# An antibody Fv against a phage head closure protein

An arginine on one strand of the target meets the long, aspartate-rich CDR-H3 loop of the starting antibody. Nearby lie more arginines, an exposed tyrosine and proline, and a hydrophobic patch. The target is a phage head closure protein from Bacteroidaceae, possibly just one domain of it. All structures and binding effects described here are computed predictions, not measurements.

Target sequence: MQAGLLRDWVEIQQETVERDQLGGETRKWETILRTRARIQDKSGDLKEENREAVFTAIKNVSIRYRPGITRNMRLAWGGENYRILSIDRNRKNMSWDIKCELINE

Starting Fv: VH: QVQLVQSGAEVKKPGSSVKVSCKASGGTLGNHPLSWVRQAPGQGLEWMGGIISSLGTTNYAQKFQGRVTITADESTSTAYMELSSLRSEDTAVYYCARQDNGDDDDDDDDFEYNVIWGQGTTVTVSS VL: QSALTQPASVSASPGQSITISCTGTSSDGEEFDAISWYQQHPGKAPKLLIFDDDKRPSGVSHRFSGSKSGNTASLTISGLQAEDEADYYCSSYLGILLEVFGTGTKVTVL

Backbone model:
């Protein structure tokens, strides 16, 4: 993939768990990598749950190859957070193609 | 293109500290993960920790937690690894290694991937 | 964080092919990914041969190939040459800033 197509900046985040001396847990997301990306919109899927329709927004995010990205990480872009659904290498482009879903909240 | 140039060999006494530098020449540290890896004589490679200098994010192997500190200076494109409370078993060659997957600031950069290694720094700990 | 398991040594004659295995533990199956292979000659820094399980950086001979199945990765060197005599290490990334190396394999060309 030509690098000129990577026009956005994304953050890849990892959840950290901090425990106090009383055993309480605080969870927060910390940015572990900022990298350029190509972001392609997909049509949202309408899903039915308990007789209610739930809309989800899906993005395909292409980044340069970087080892160590795992499915328990997430992406932040445009003031929104995205759950990783799949991480696939693109054999032609030396890149990762990440399918991710908008986290509503 | 990018070369990692490390500081020279050091001879240290037990209980002291050593600080090894790793300078990126022909590029920056930026968003590229940089690792410190050591190799004791006749032994294998051992990952010690790493840094992403643009974020200041670090992580350390559990074995070295509390003894190793990895820092970076963006203005000089130099990373540092400091190992404290030295023992004789810390005698090793210490390498820095940086992922190289192109320049995030260069729109015309082609995708490739490699890992660039410094030349190594021999640290000898003896009484 | 346990080292990845490799055979201590492998030897073969020039022109033959060899395969070096790299095994994670069964508990690390999901974290056995993005396998790299490095070649190291005596007194030199390691050189990347394979990344992302089976890809070669520019300038690396096609005689080196990688594969991965389950919790085992393999480096194959075909057409063995004298300069292939070196130590070989696999590595895996457990996170963006977390890497583990294999125990290393000495390749001897007979």
């Amino acid at each position: 993939m030509q690098a000129g197509l990577l026009r956005d900046w994304v953050e890849i985040q990892q959840e950290t768990v901090e425990r106090d001396q009383l055993g309480g847990e605080t969870r927060k997301w910390e940015t572990i990598l900022r990298t350029r990306a190509r972001i392609q919109d997909k049509s949202g899927d309408l899903k039915e749950e308990n007789r209610e329709a739930v809309f989800t927004a899906i993005k395909n995010v292409s980044i340069r190859y970087r080892p160590g990205i795992t499915r328990n990480m997430r992406l932040a872009w445009g003031g929104e957070n995205y759950r990783i659904l799949s991480i696939d290498r693109n054999r032609k482009n030396m890149s990762w193609d990440i399918k991710c879903e908008l986290i509503n909240e | 293109q990018v070369q990692l140039v490390q500081s020279g060999a050091e001879v240290k006494k037990p209980g002291s500290s050593v600080k090894v530098s790793c300078k990126a020449s022909g590029g920056t540290l930026g968003n590229h993960p940089l690792s410190w890896v050591r190799q004791a004589p006749g032994q294998g490679l051992e990952w010690m920790g790493g840094i992403i200098s643009s974020l200041g994010t670090t992580n350390y192997a559990q074995k070295f937690q509390g003894r190793v500190t990895i820092t970076a200076d963006e203005s000089t494109s130099t990373a540092y690894m400091e190992l404290s409370s030295l023992r004789s078993e810390d005698t090793a060659v210490y390498y820095c290694a940086r992922q190289d997957n192109g320049d995030d600031d260069d729109d015309d950069d082609d995708f490739e991937y490699n890992v660039i290694w410094g030349q190594g720094t021999t640290v000898t700990v003896s009484s | 964080q346990s080292a990845l398991t490799q055979p201590a040594s492998v030897s073969a004659s020039p022109g033959q092919s060899i395969t070096i295995s790299c095994t994670g533990t069964s508990s690390d199956g999901e974290e056995f990914d993005a396998i790299s292979w490095y070649q190291q000659h005596p007194g030199k820094a390691p050189k990347l041969l394979i990344f992302d399980d089976d890809k070669r950086p520019s300038g690396v001979s096609h005689r080196f190939s990688g594969s991965k199945s389950g919790n085992t990765a393999s480096l194959t060197i075909s057409g063995l040459q004298a300069e292939d005599e070196a130590d070989y290490y696999c590595s895996s990334y457990l996170g963006i800033l977390l890497e583990v190396f294999g125990t290393g394999t000495k390749v001897t060309v007979l």

Binder residues are labelled HC (heavy chain) or LC (light chain), and unlabelled residues belong to the target. Numbering is sequential along each chain. Each step alters the working design, the best so far, and is compared with it.

## 1. HC F111Y

HC F111, in CDR-H3, rests against M1, A3, L6, R64 and N93 through S95. With tyrosine here, predicted binding improves over the starting design, and the change is kept.

The new ring touches only M1 and R64, while LC K55 gains a hydrogen bond to the R91 backbone. A hydroxyl may suit this partly polar spot, but the contacts offer no clear explanation.

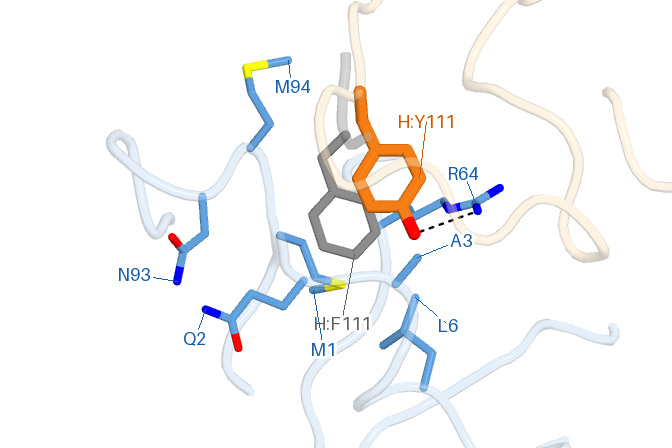
HC F111Y near M1, R64 and M94, with the old side chain gray, the new one orange and target residues blue. The close-ups each come from a single predicted structure, whose polar contacts are dashed; a bond that most other predictions lack is treated as absent in the text.

## 2. HC I52V + Y113W

HC I52, in CDR-H2, lies against L33, and HC Y113, in CDR-H3, covers Y65 and P67. The variant is predicted to bind the target better, so both changes carry forward.

The shorter valine only grazes I32, the tryptophan stays on Y65 and P67, and LC L97 reaches I32. A broader ring plausibly covers the tyrosine and proline better, but neither change can be credited alone.

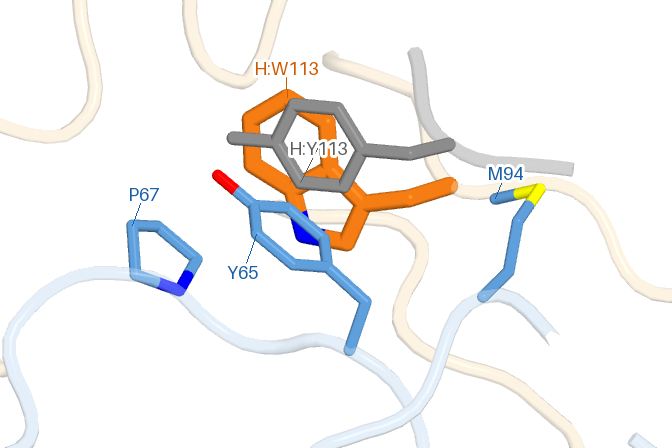
HC Y113W with Y65, P67 and M94.

## 3. HC Y111F

HC Y111 now contacts R64 and M94 and hydrogen-bonds to the Y65 backbone. Returned to phenylalanine, the variant behaves in the model much like the working design, which keeps its tyrosine.

The hydrogen bond goes, but the ring still meets R64 and M94. In this background the hydroxyl seems dispensable, which cautions against crediting it for step 1.

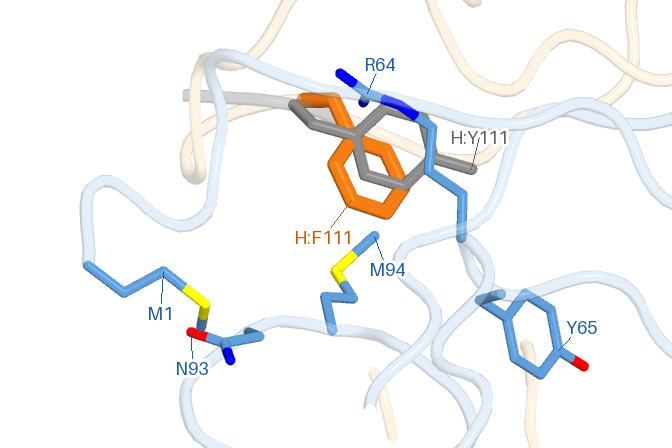
HC Y111F with R64, Y65 and M94.

## 4. LC K55D

LC K55, in CDR-L2, hydrogen-bonds to the R91 backbone and holds its positive charge near R89 and R91. With aspartate, computed binding improves, and this becomes the working design.

LC D55 forms salt bridges with both arginines, and HC D103 gains a hydrogen bond to T35. The likely benefit is relief of charge repulsion, though this step cannot separate that from the new attraction.

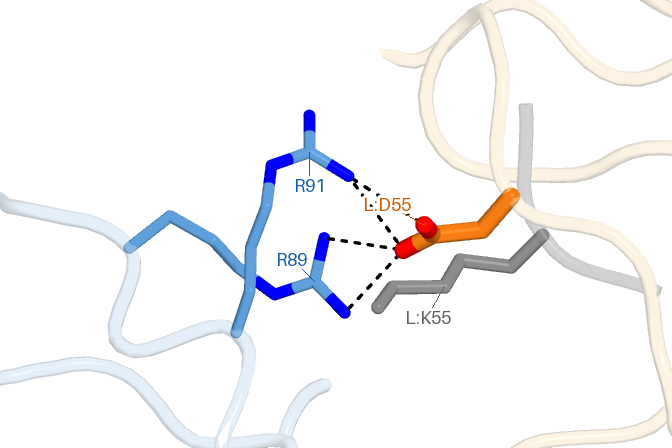
LC K55D beside R89 and R91.

## 5. HC D108Y

HC D108, in CDR-H3, hydrogen-bonds to R64 through its backbone. The tyrosine variant is expected to bind about equally well and is not adopted.

The backbone bond survives, as it can when the side chain takes no part. Neither side chain appears to offer the target much.

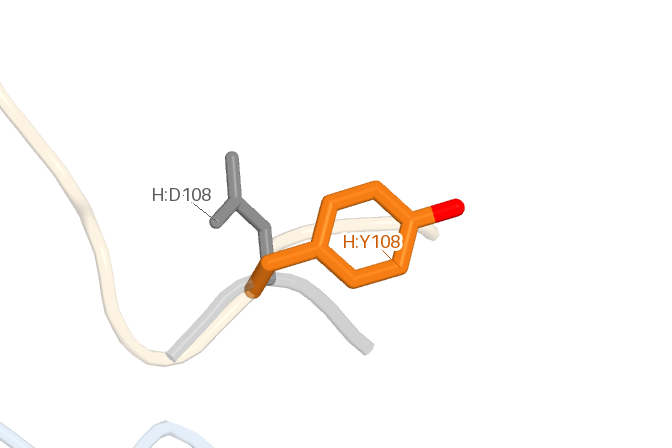
HC D108Y, with no target residue close enough to draw.

## 6. LC G95Y

LC G95, in CDR-L3, only brushes P67, G68 and M73. With tyrosine, the variant behaves as a weaker binder in the prediction, so glycine stays.

The ring settles against M73, while HC D103 loses contact with T35 and its bond to the R36 backbone. A rigid, bulky ring may be hard to accommodate here without shifting the antibody.

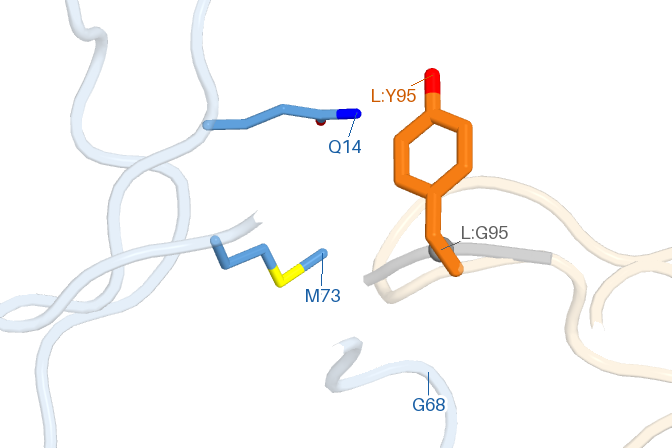
LC G95Y with Q14, G68 and M73.

## 7. LC G95Q

Glutamine now replaces the same glycine at the edge of P67, G68 and M73. Predicted binding holds steady, and the working design is unchanged.

The glutamine makes only glancing contact with Q14 and G68. Glycine is evidently not essential, and a flexible side chain may find room that tyrosine cannot.

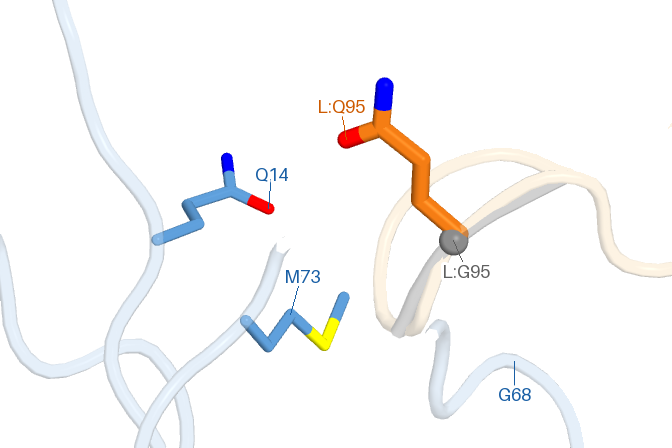
LC G95Q with Q14, G68 and M73.

## 8. LC D55V

LC D55 forms salt bridges with R89 and R91. The valine variant is predicted to bind about as well, and aspartate is retained.

Valine hardly reaches either arginine and cannot pair with their charges. This suggests that step 4 gained mainly by removing the lysine, with the salt bridges adding little.

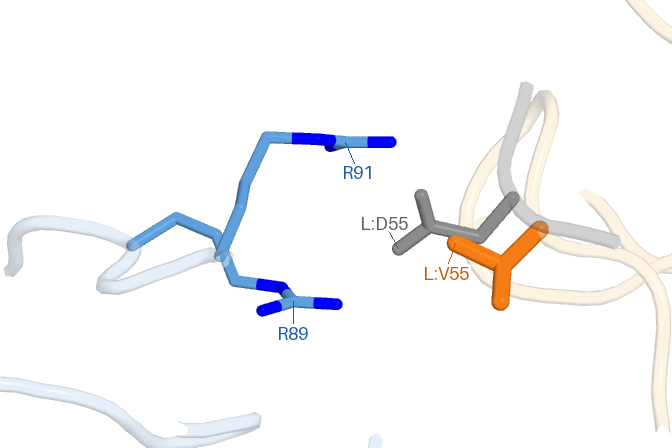
LC D55V beside R89 and R91.

## 9. HC Y111F + LC G95L

HC Y111 lies against R64 and M94, and LC G95 skims P67, G68 and M73. The double variant is modelled as equivalent to the working design, and neither change is kept.

Phenylalanine preserves the ring contacts, consistent with step 3. Leucine leans on Q14 with no apparent benefit.

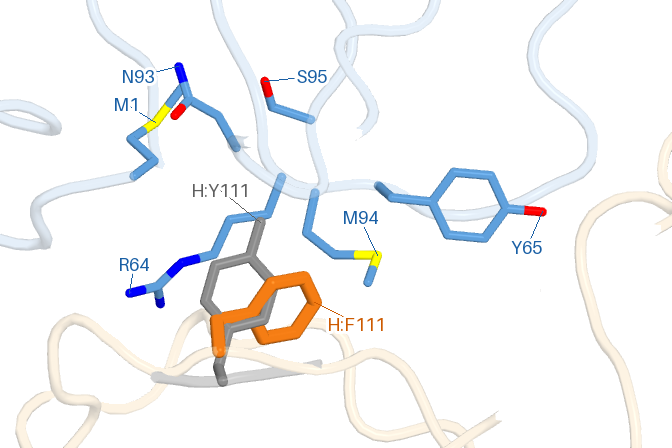
HC Y111F with R64, Y65 and M94.

## 10. LC I96V

LC I96, in CDR-L3, nestles among I32, L33, G68, I69 and M73, and shares a backbone hydrogen bond with G68. With valine, computed binding holds steady, so isoleucine remains.

Valine keeps only I32 and L33. Hydrophobic contact with that pair may be enough, although the contacts do not explain why losing the rest costs so little.

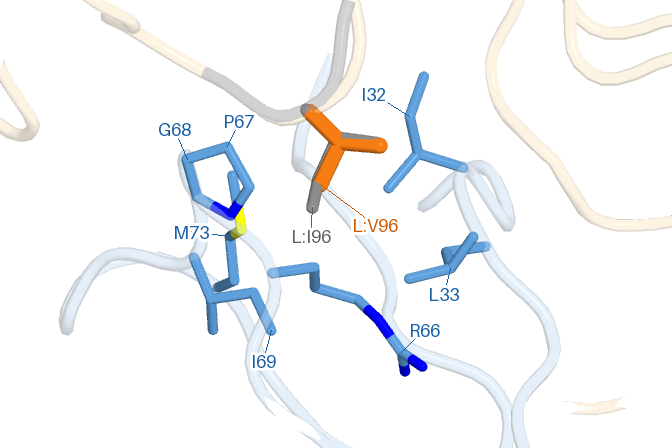
LC I96V with I32, L33, G68, I69 and M73.

## 11. HC D103H + LC G95N

HC D103, in CDR-H3, hydrogen-bonds to T35 and R36 and forms a salt bridge with the latter. LC G95 barely meets the target. The variant is expected to bind about equally well and is set aside.

Histidine trades that network for a bond from its backbone to R64, while asparagine hydrogen-bonds to Q14. Either the network matters little or the changes offset each other. Its disruption is therefore a doubtful explanation for step 6.

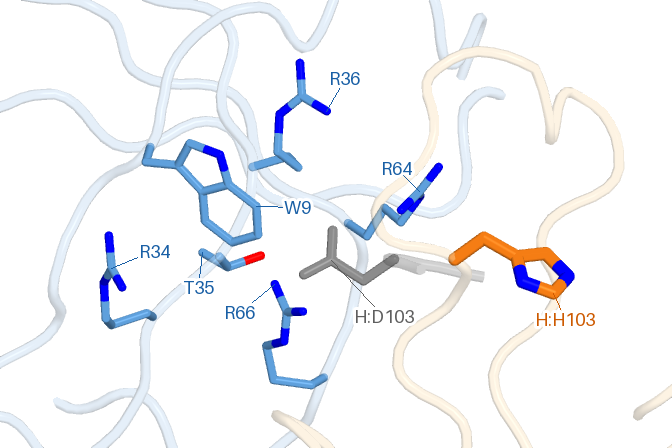
HC D103H with T35, R36 and R64.

## 12. HC D109F

HC D109, in CDR-H3, touches Q2 and hydrogen-bonds to the A3 backbone. The phenylalanine variant behaves in the model like the working design and is not carried forward.

The ring finds L5, L6, S62, N93 and S95, while HC D103 leaves T35 and other loop bonds rearrange. The new packing may simply balance the polar contacts given up.

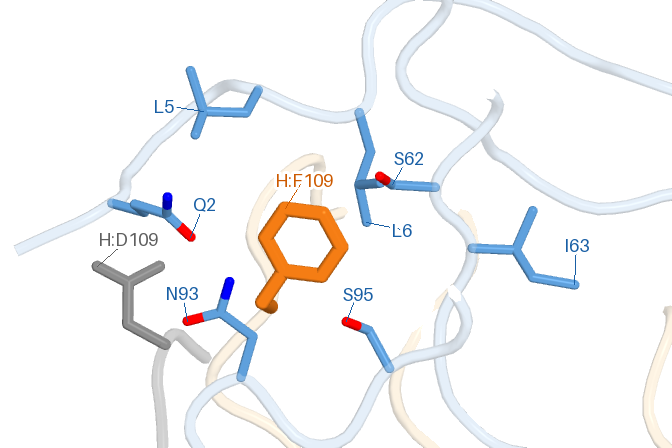
HC D109F near Q2, L5, L6 and S95, with the old binder laid onto the new pose.

## 13. HC N101D

HC N101, in CDR-H3, hydrogen-bonds to R64, R66 and the Y65 backbone. With aspartate, predicted binding is about unchanged, and asparagine stays.

Aspartate forms a salt bridge with R66 but loses the bonds to R64 and Y65. Lacking an amide, its side chain cannot donate a hydrogen bond, so this looks like an even trade.

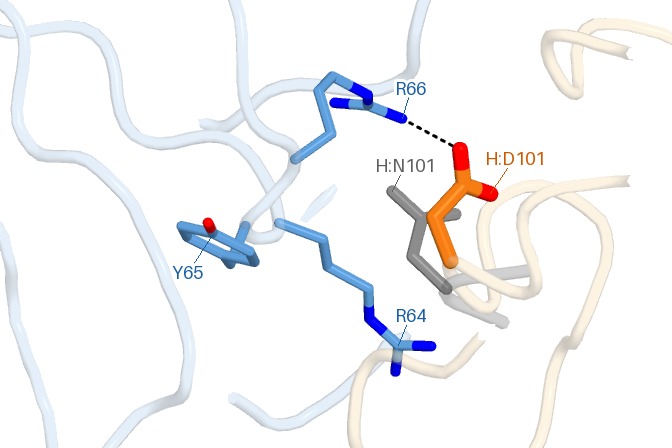
HC N101D with R64, Y65 and R66.

## 14. HC T57K

HC T57, in CDR-H2, contacts I32 and hydrogen-bonds to the T31 backbone. The lysine variant is predicted to bind about equally well, leaving threonine in place.

Lysine keeps the I32 contact and swaps the hydrogen bond for a salt bridge with E30. Surface charge pairs compete with water, which may limit the return.

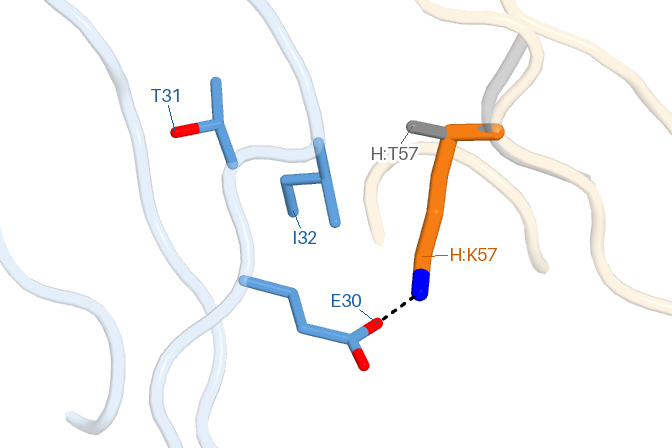
HC T57K with E30, T31 and I32.

## 15. HC D109S

HC D109 again starts against Q2, bonded to the A3 backbone. The serine variant is modelled as an equivalent binder and is not adopted.

Serine only grazes M1. Since it offers almost nothing in exchange, the aspartate's contacts probably contribute little, and the ring in step 12 probably added little too.

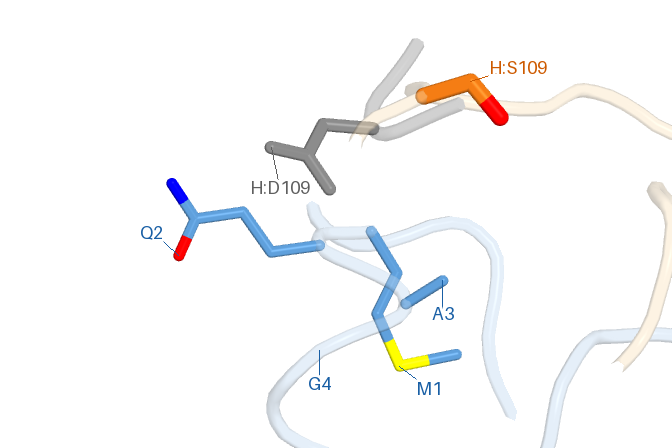
HC D109S with M1, Q2 and A3.

## 16. HC D105I + LC G95R

HC D105, in CDR-H3, lies at the fringe of A3, R36 and R64, and LC G95 at the fringe of P67, G68 and M73. Computed binding holds steady, and neither change is kept.

The isoleucine bonds to R36 through its backbone, the arginine only brushes Q14 and G68, and HC D108 exchanges its backbone bond to R64 for a salt bridge. Both new side chains seem peripheral.

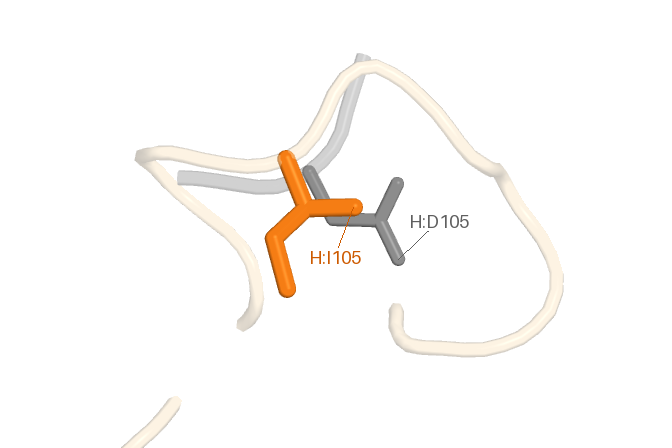
HC D105I, with no target residue close enough to draw.

## The resulting design

The best design is the one from step 4, carrying HC I52V + F111Y + Y113W and LC K55D. It is predicted to bind far better than the start, with a confidently modelled interface.

Final Fv: VH: QVQLVQSGAEVKKPGSSVKVSCKASGGTLGNHPLSWVRQAPGQGLEWMGGIVSSLGTTNYAQKFQGRVTITADESTSTAYMELSSLRSEDTAVYYCARQDNGDDDDDDDDYEWNVIWGQGTTVTVSS VL: QSALTQPASVSASPGQSITISCTGTSSDGEEFDAISWYQQHPGKAPKLLIFDDDDRPSGVSHRFSGSKSGNTASLTISGLQAEDEADYYCSSYLGILLEVFGTGTKVTVL

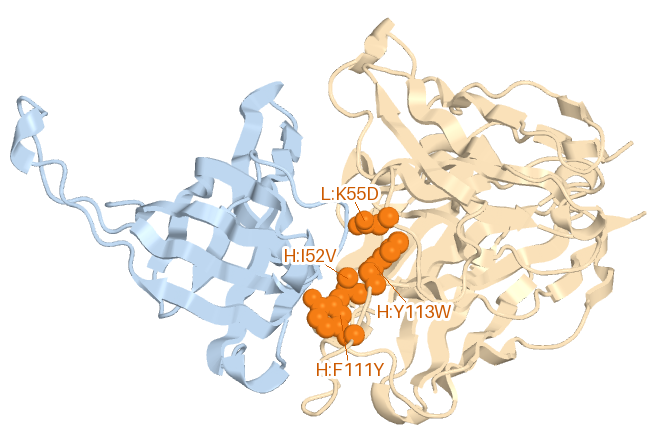
The final complex, target pale blue and binder pale orange, with side chains that differ from the start as orange spheres.

## What this target wants

The predictions favor aromatic cover around R64 through P67. Tyrosine or phenylalanine at HC 111 meets R64 and M94. Tryptophan at HC 113 covers Y65 through P67, though it was tested only together with HC I52V. LC F51 and LC Y93 add further rings, but were never varied.

The I32 and L33 patch is met by aliphatic side chains: HC L55, also unvaried, and isoleucine or valine at LC 96. Beside R89 and R91, the predictions favor an acidic or neutral residue at LC 55, next to the salt bridges from LC D52 and LC D54.

HC 101 accepts asparagine or aspartate facing R66. The CDR-H3 aspartates that were tested appear replaceable, and extra contacts alone do not ensure better predicted binding. The choices to avoid are a positive charge such as lysine at LC 55 and a bulky ring such as tyrosine at LC 95, where glycine or a flexible side chain is tolerated.